The surface covered by the binder, an antibody Fv, lay across cysteine-rich loops and short helices of a 4Fe-4S dicluster domain-containing protein from Balneolaceae. All structures and outcomes described here were computed, and none was tested by experiment.

Target sequence: MALLITDDCINCGYCLVECPNQAIYEPDMEWSLAEGTRLKGRVMVGEGREINAKKFHPPLSKQYHFIVPEKCSECKGAYDMPQCAEVCPNPESLRTGRHSEKIIGLLLKQFHMNPDVNE

Starting binder: VH: EVQLVESGGGLVQPGGSLRLSCAASGFTLSYSNMHWVRQAPGKGLEWVASIFTNGSFTSYADSVKGRFTISADTSKNTAYLQMNSLRAEDTAVYYCARSVYVSRGYPGRAGAIDYWGQGTLVTVSS VL: DIQMTQSPSSLSASVGDRVTITCRASQSSSKYFAWYQQKPGKAPKLLIYSGTNLESGVPSRFSGSRSGTDFTLTISSLQPEDFATYYCQQAVPKLLLWTFGQGTKVEIK

Co-folded model of the target and the binder:
Amino acid sequence: MALLITDDCINCGYCLVECPNQAIYEPDMEWSLAEGTRLKGRVMVGEGREINAKKFHPPLSKQYHFIVPEKCSECKGAYDMPQCAEVCPNPESLRTGRHSEKIIGLLLKQFHMNPDVNE
Amino acid sequence: EVQLVESGGGLVQPGGSLRLSCAASGFTLSYSNMHWVRQAPGKGLEWVASIFTNGSFTSYADSVKGRFTISADTSKNTAYLQMNSLRAEDTAVYYCARSVYVSRGYPGRAGAIDYWGQGTLVTVSS
Amino acid sequence: DIQMTQSPSSLSASVGDRVTITCRASQSSSKYFAWYQQKPGKAPKLLIYSGTNLESGVPSRFSGSRSGTDFTLTISSLQPEDFATYYCQQAVPKLLLWTFGQGTKVEIK
Repeated sequence: MALLITDDCINCGYCLVECPNQAIYEPDMEWSLAEGTRLKGRVMVGEGREINAKKFHPPLSKQYHFIVPEKCSECKGAYDMPQCAEVCPNPESLRTGRHSEKIIGLLLKQFHMNPDVNE
Repeated sequence: EVQLVESGGGLVQPGGSLRLSCAASGFTLSYSNMHWVRQAPGKGLEWVASIFTNGSFTSYADSVKGRFTISADTSKNTAYLQMNSLRAEDTAVYYCARSVYVSRGYPGRAGAIDYWGQGTLVTVSS
Repeated sequence: DIQMTQSPSSLSASVGDRVTITCRASQSSSKYFAWYQQKPGKAPKLLIYSGTNLESGVPSRFSGSRSGTDFTLTISSLQPEDFATYYCQQAVPKLLLWTFGQGTKVEIK
């Protein structure tokens, strides 16, 4: 259940600093799995999809900061609460995603991306 | 080249009004966080107001709340500070400033100011 | 209320001296802490961000450090061009608030 940034975002950038996996990008920026993680090679990203960790993908928003769902663990295994939400000045900017992930899956996701990050 | 050019300073009587302008070049105001910071003669820096140009979100120092209004016109790439009910203690050089966007190369620069204008003097005196 | 206590208010030092300026934040520690240099008649210039990170183009004799809520700017070997006033600054993201220290004027003997 990755977090989503809505169009209520004010583009302040504070959330970018706090994300343990660099899942949050500036508007109009291409993204990759490898940035901010230890992910390498071909990576399974759910629903049977496999992508190369170093491949860059189109931005998910041209106007707002955005969260890459494949890089978002909801901070499970690293922090008690999502760190982006702890610094966001406009809480309407953040919502839970459309589909849920089990906590074990989120913990494994965090471990595979950045196992040494914690409070 | 990023540049911020303030204008609109001058002499004004107490209770009067003045509007400052900050013309930006070298970047687009639409994706920027802009600030006004003032410095009274012989004194330190004081934050005055901020605008996050997406959605016109604003914040103000307690000393100016209710009297000053920060705004932006993204079509003119210009930020403004409307100052009403001016007081002698508002006398200062007013700087326009841009906070650093966080980027991959410089995480943690959010909240720091990387570009400042030259400043414009506002004198509030009878 | 956010308060920053910067000390000393002024100091005089010789070329080559080690200079230390301290800023105490009144709130919980914040990685959104910066140091600025301002020369007479000029706008401020960013030196240090996130308490410890040197801005591009700033000489390596400048450094920032943190212990709890105490932040320190150090000039390891003062140069004639370092004559200026120095300011600390904190941002509080959740509150959209900004505050500056009172400033420290560094005079060269």

Numbering is sequential along each chain. Binder residues are marked heavy or light, and all others belong to the target.

At the start, heavy Phe52, Asn54 and Phe57 in CDR-H2 gathered around target Ile10. In CDR-H3, heavy Val102 lay against Gly13, Leu16 and Val17, while heavy Arg104 reached Ile24 and Tyr25. Light Lys31 and Tyr32 in CDR-L1 met the helix bearing Tyr14 and Glu18, and CDR-L3 extended to the stretch from Ala85 to Pro89. Each variant was compared with its parent, the best design up to that point.

Introduced together, heavy N33D, heavy R104P and light P93G severely compromised predicted affinity. In the parent, heavy Asn33 had grazed the Ile10 loop, heavy Arg104 had hydrogen-bonded to the Ile24 backbone and rested on Tyr25, and light Pro93 had touched Tyr14. The variant could not be placed reliably on the target, so no single mutation could be blamed.

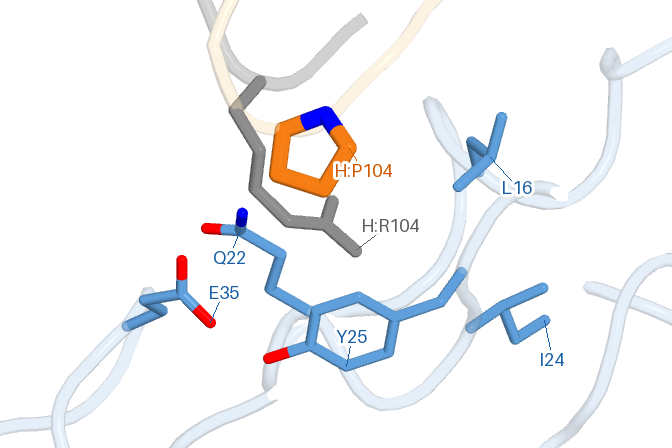
Heavy R104P is shown with target Leu16, Gln22, Ile24, Tyr25 and Glu35, the old side chain in gray, the new in orange and the target residues in blue. Only one of the repeated predictions is pictured each time, with dashes for its possible hydrogen bonds; the description keeps to bonds found in a majority of the models.

According to the prediction, the variant with heavy G111N and light L96E bound worse than the parent. Heavy Gly111 had only brushed Tyr14, whereas light Leu96 had leaned on Pro89. A charge against that nonpolar ring may have been unfavorable, but the model gave no dependable pose in which to check.

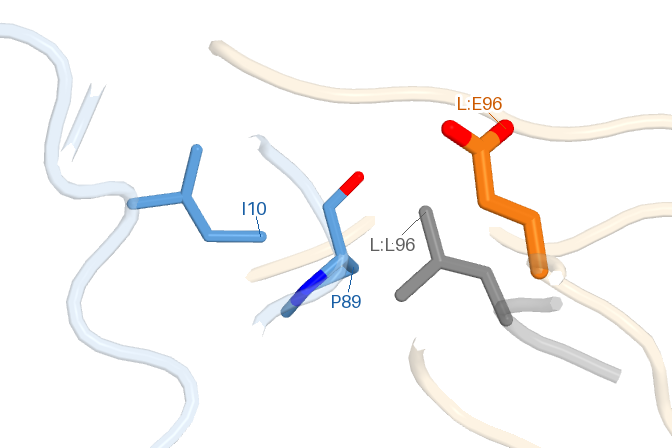
Light L96E is shown with target Ile10 and Pro89.

Once heavy G111K was in the sequence, computed affinity was essentially unchanged, and the mutation was not kept. The lysine found no lasting partner. A new hydrogen bond from heavy Asn33 to the Cys12 backbone may have offset the loss of contact between heavy Ala110 and Tyr14.

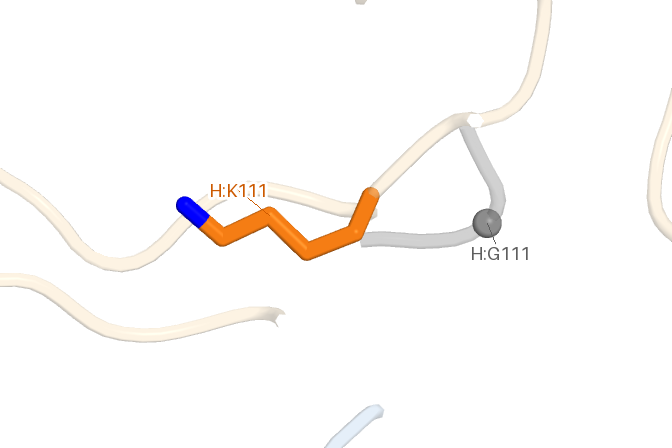
Heavy G111K is shown with the old binder laid onto the new pose and no target residue near enough to draw.

The heavy V102P variant's modelled grip on the target was far tighter than before, and it became the parent. The proline kept the valine's contacts with Gly13 and Val17 and exchanged Leu16 for Cys12 and Tyr14. Hydrogen bonds formed from heavy Tyr101 to the Asn11 backbone and from the heavy Gly111 backbone to Tyr14, while heavy Arg104 reached Leu16. The ring probably fitted the start of the target helix while stiffening CDR-H3 in a useful shape.

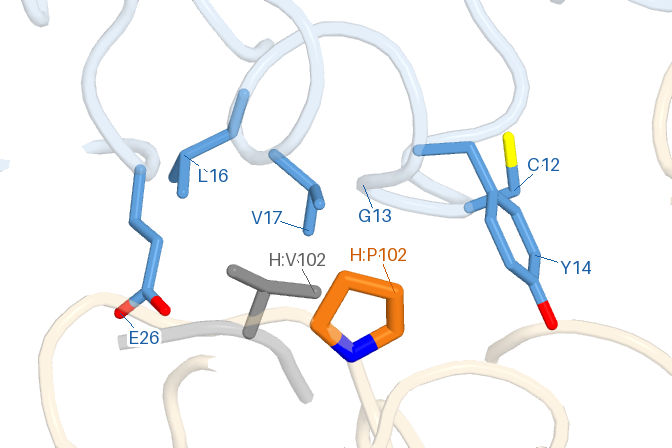
Heavy V102P is shown with target Cys12, Gly13, Tyr14, Leu16 and Val17.

Placed in this new parent, heavy T53R, heavy F57W and light K94A reduced predicted affinity. Heavy Arg53 gained contacts with Asn11 and Pro27, but heavy Trp57 kept Ile10 without the phenylalanine's reach to Asn90. Light Ala94 still touched Val87 but lacked the hydrogen bonds to the Ala85 and Val87 backbones. The losses apparently outweighed the gains.

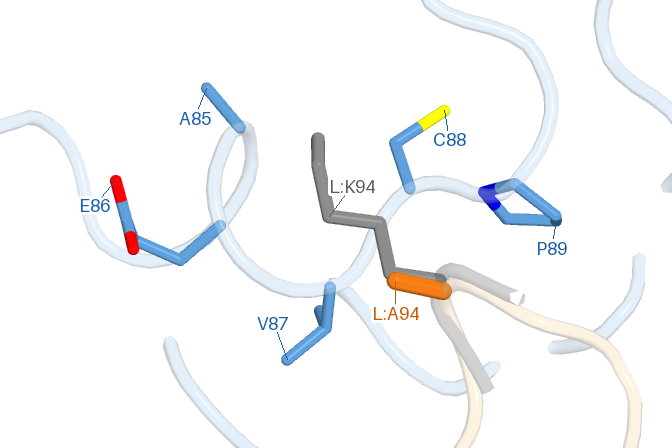
Light K94A is shown with target Ala85 through Pro89.

The variant with heavy Y101R, heavy G111I and light Y32L was predicted to bind far worse than the parent. Heavy Arg101 preserved the bond to Asn11, and heavy Ile111 replaced a backbone hydrogen bond to Tyr14 with packing. Light Leu32 lost the tyrosine's contact with Tyr14 and hydrogen bond to Glu18, and the salt bridge from light Lys31 to Glu18 also disappeared. CDR-L1 was thus a plausible, though unproven, source of the decline.

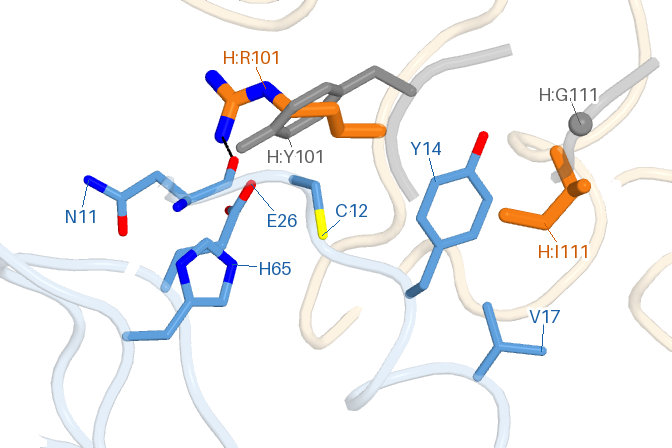
Heavy Y101R and G111I are shown with target Asn11, Cys12, Tyr14 and Val17.

With heavy R104N in place, expected affinity was lower. The arginine had stretched along Leu16, Gln22 and Tyr25, hydrogen-bonding to Gln22 and forming a salt bridge with Glu35. Asparagine managed only contact with Gln22 and a bond from its own backbone to Glu26, suggesting that it was too short to span this patch.

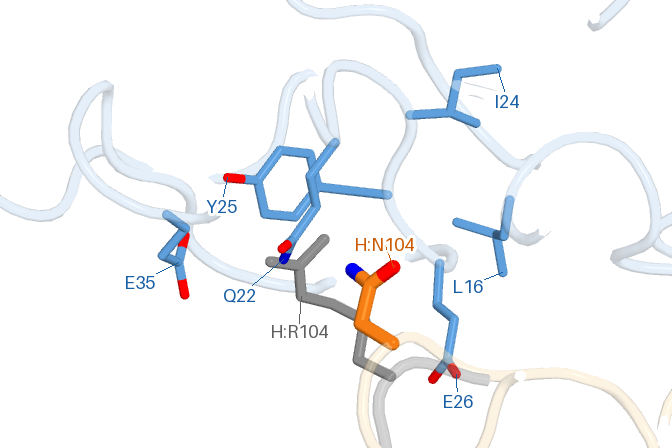
Heavy R104N is shown with target Leu16, Gln22, Tyr25, Glu26 and Glu35.

The light Y32V variant's predicted hold was far looser than the parent's. Valine made no persistent contact, whereas tyrosine had offered a ring to Tyr14 and a hydroxyl to Glu18. Polar links from CDR-H3 to Asn11, Tyr14 and Glu35 were lost too, so the tyrosine probably helped to seat the heavy chain as well.

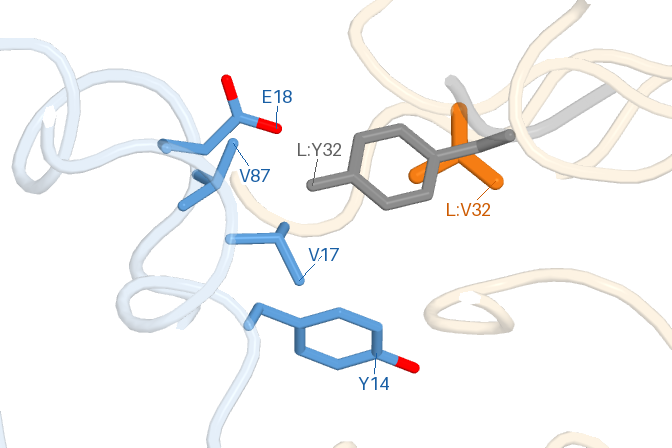
Light Y32V is shown with target Tyr14, Val17, Glu18 and Val87.

Combining heavy F52W, light K31G and light Y32I gave a greatly diminished computed affinity. Heavy Trp52 touched Cys12 and Tyr14 instead of Ile10. Light Ile32 still met Tyr14, but neither it nor light Gly31 could replace the former hydrogen bond and salt bridge to Glu18. Leaving that carboxylate without these partners probably contributed, as may the contacts lost from CDR-H3.

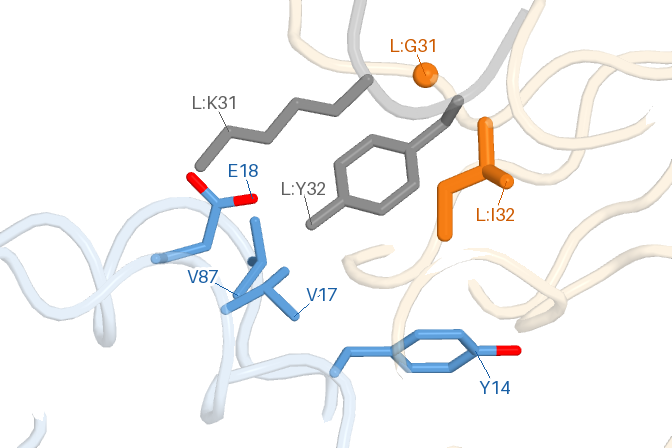
Light Y32I and K31G are shown with target Tyr14, Val17, Glu18 and Val87.

In the model, the variant with heavy F57I, heavy P102L and light Y32Q bound worse than the parent. Light Gln32 maintained contact with Tyr14 and a hydrogen bond to Glu18, but heavy Ile57 lost Asn90, and heavy Leu102 held none of the proline's contacts. The binder also shifted on the target, further obscuring each mutation's share.

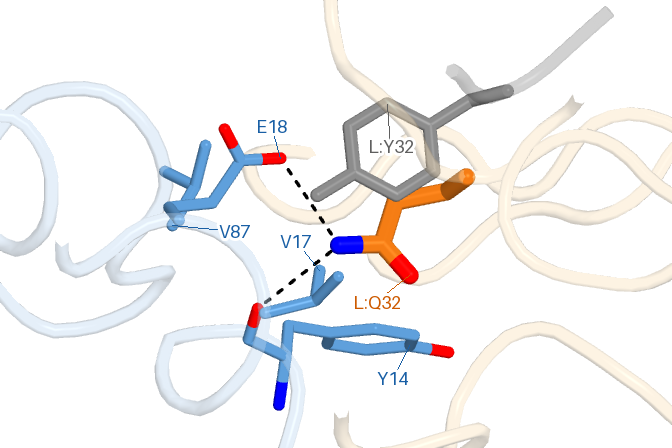
Light Y32Q is shown with target Tyr14, Val17, Glu18 and Val87.

Once heavy S103D and G111Y were introduced, predicted affinity stayed about level, and the parent was retained. Heavy Asp103, like the serine, scarcely met the target, while heavy Tyr111 lay against Tyr14 in place of the glycine's backbone bond. New packing around Gly13, Tyr14 and Leu16 may have balanced losses at Asn11, Tyr25 and Glu35.

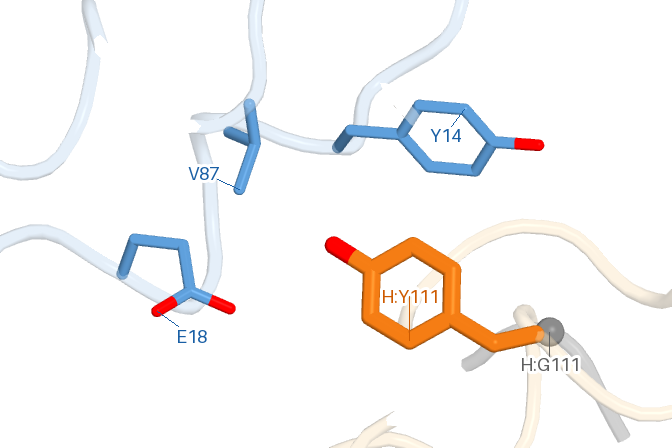
Heavy G111Y is shown with target Tyr14, Glu18 and Val87.

The light K94D variant's computed grip was looser than before. Aspartate touched Glu86 and Val87 but lost the hydrogen bonds to the Ala85 and Val87 backbones. Unlike lysine, its side chain cannot donate to a carbonyl, and its charge probably suited the neighborhood of Glu86 poorly.

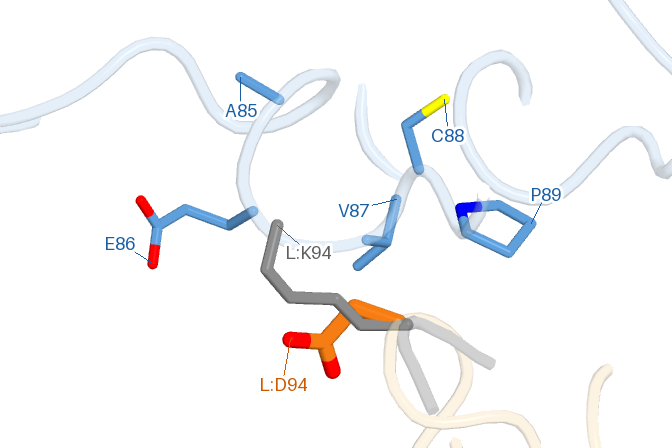
Light K94D is shown with target Ala85 through Pro89.

Brought into the binder together, heavy Y101L and light L96M improved predicted affinity, and both were carried forward. Heavy Leu101 traded the bond to Asn11 for nonpolar contact with Cys12, and light Met96 rested on Pro89 as leucine had. Elsewhere, heavy Phe52 gained Tyr14, and heavy Arg104 reached Met29 and bonded to the Ile24 backbone. Closer packing was a likely cause, although neither mutation was tried alone.

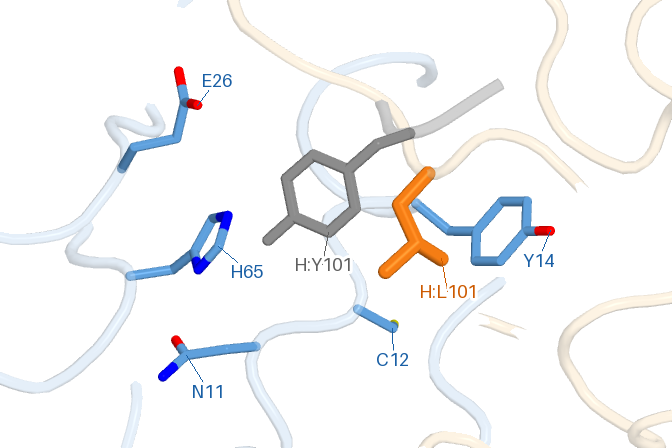
Heavy Y101L is shown with target Asn11, Cys12 and Tyr14.

According to the prediction, the heavy P102V variant bound far worse than its parent. The restored valine touched Leu16 and Val17 but left Gly13 and Tyr14. The pose moved, separating heavy Phe57 from Asn90 and breaking the bonds from heavy Arg104 to Gln22. This reversal supported the idea that proline organized contacts beyond its own.

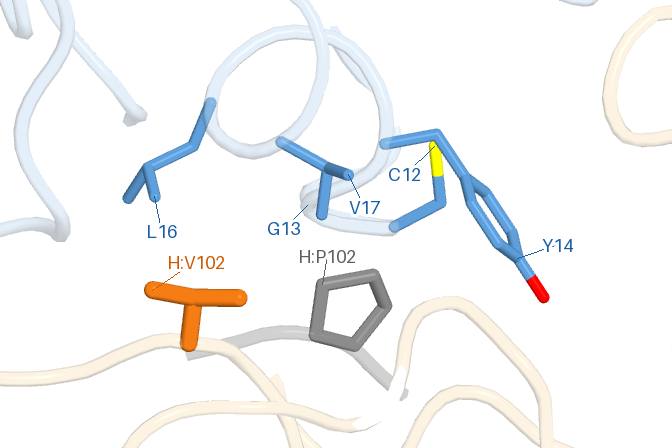
Heavy P102V is shown with target Gly13, Tyr14, Leu16 and Val17.

With heavy N54Y in the sequence, modelled affinity was about the same, and the parent stood. Tyrosine settled against Ile10 and Asn11, which asparagine had merely skimmed. The contacts did not explain why this brought no benefit.

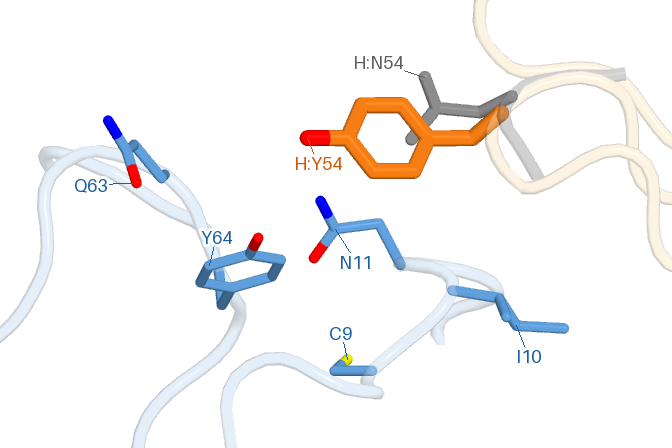
Heavy N54Y is shown with target Cys9, Ile10, Asn11 and Tyr64.

The variant with heavy G55K, S103T and P107I had a tighter predicted grip and became the parent. Heavy Lys55 hydrogen-bonded to the Asp7 backbone and lay along Ile10, heavy Thr103 met Glu26, and heavy Ile107 covered the nonpolar Leu16 and Val17. These positions had previously made little or no contact, so the gain probably reflected a broader interface, with no mutation separately credited.

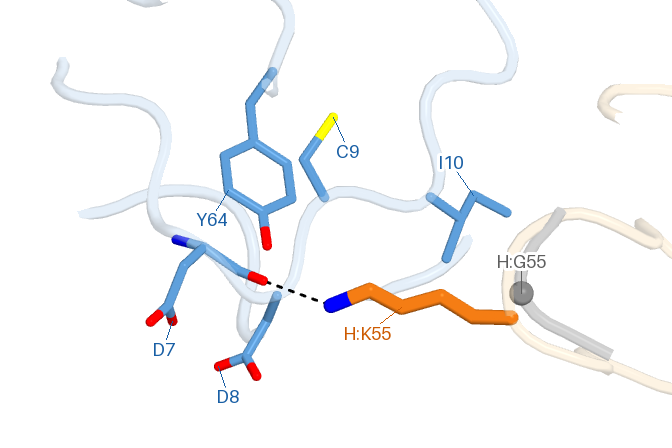
Heavy G55K is shown with target Asp7, Asp8, Cys9 and Ile10.

Added to that design, heavy I107S and light Y32E compromised expected affinity. Heavy Ser107 kept Val17 but lost Leu16. Light Glu32 still touched Tyr14, but gave up Val17 and Val87 and set a negative charge beside Glu18, where tyrosine had made a hydrogen bond. Both reduced nonpolar contact and repulsion may have mattered.

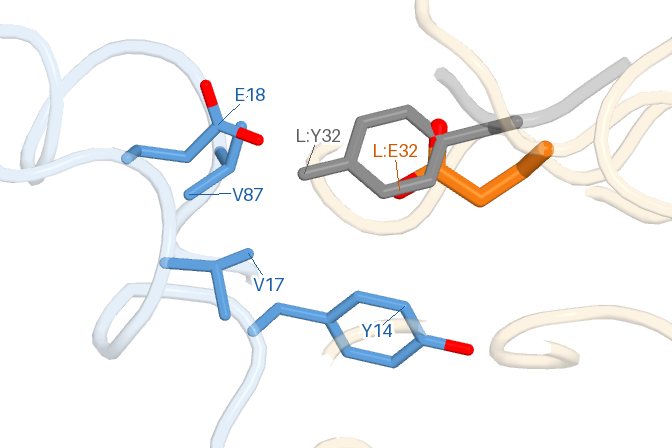
Light Y32E is shown with target Tyr14, Val17, Glu18 and Val87.

The best design overall carried heavy G55K, Y101L, V102P, S103T and P107I with light L96M. Its interface was modelled with confidence, and it was predicted to bind far better than the starting binder.

Final binder: VH: EVQLVESGGGLVQPGGSLRLSCAASGFTLSYSNMHWVRQAPGKGLEWVASIFTNKSFTSYADSVKGRFTISADTSKNTAYLQMNSLRAEDTAVYYCARSVLPTRGYIGRAGAIDYWGQGTLVTVSS VL: DIQMTQSPSSLSASVGDRVTITCRASQSSSKYFAWYQQKPGKAPKLLIYSGTNLESGVPSRFSGSRSGTDFTLTISSLQPEDFATYYCQQAVPKLMLWTFGQGTKVEIK

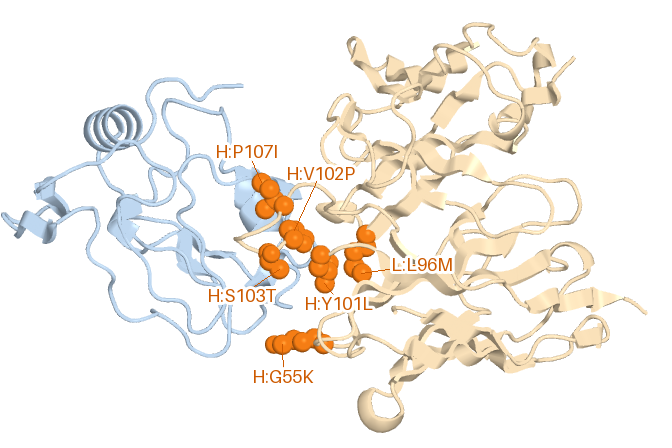
The final complex is shown with the target in pale blue, the binder in pale orange and the side chains that differ from the start as orange spheres.

Taken together, the predictions favored a binder anchored on the target segment from Gly13 to Glu18. The clearest preferences were a rigid proline at heavy 102, against Gly13, Tyr14 and Val17, and a tyrosine at light 32 that both covered Tyr14 and bonded to Glu18, alongside light Lys31. Long, positive hydrogen-bond donors were favored on either side: arginine at heavy 104 for the loop around Gln22 and Ile24, and lysine at light 94 for the Ala85 backbone. Evidence from combined mutations also supported phenylalanines at heavy 52 and 57, nonpolar side chains at heavy 101, heavy 107 and light 96, lysine at heavy 55 and threonine at heavy 103.

Extra bulk at heavy 54 or 111 brought no predicted advantage. The models argued against replacing the proline at heavy 102, shortening heavy 104, putting an aliphatic residue at light 32, or placing acidic side chains near target Glu18 and Glu86.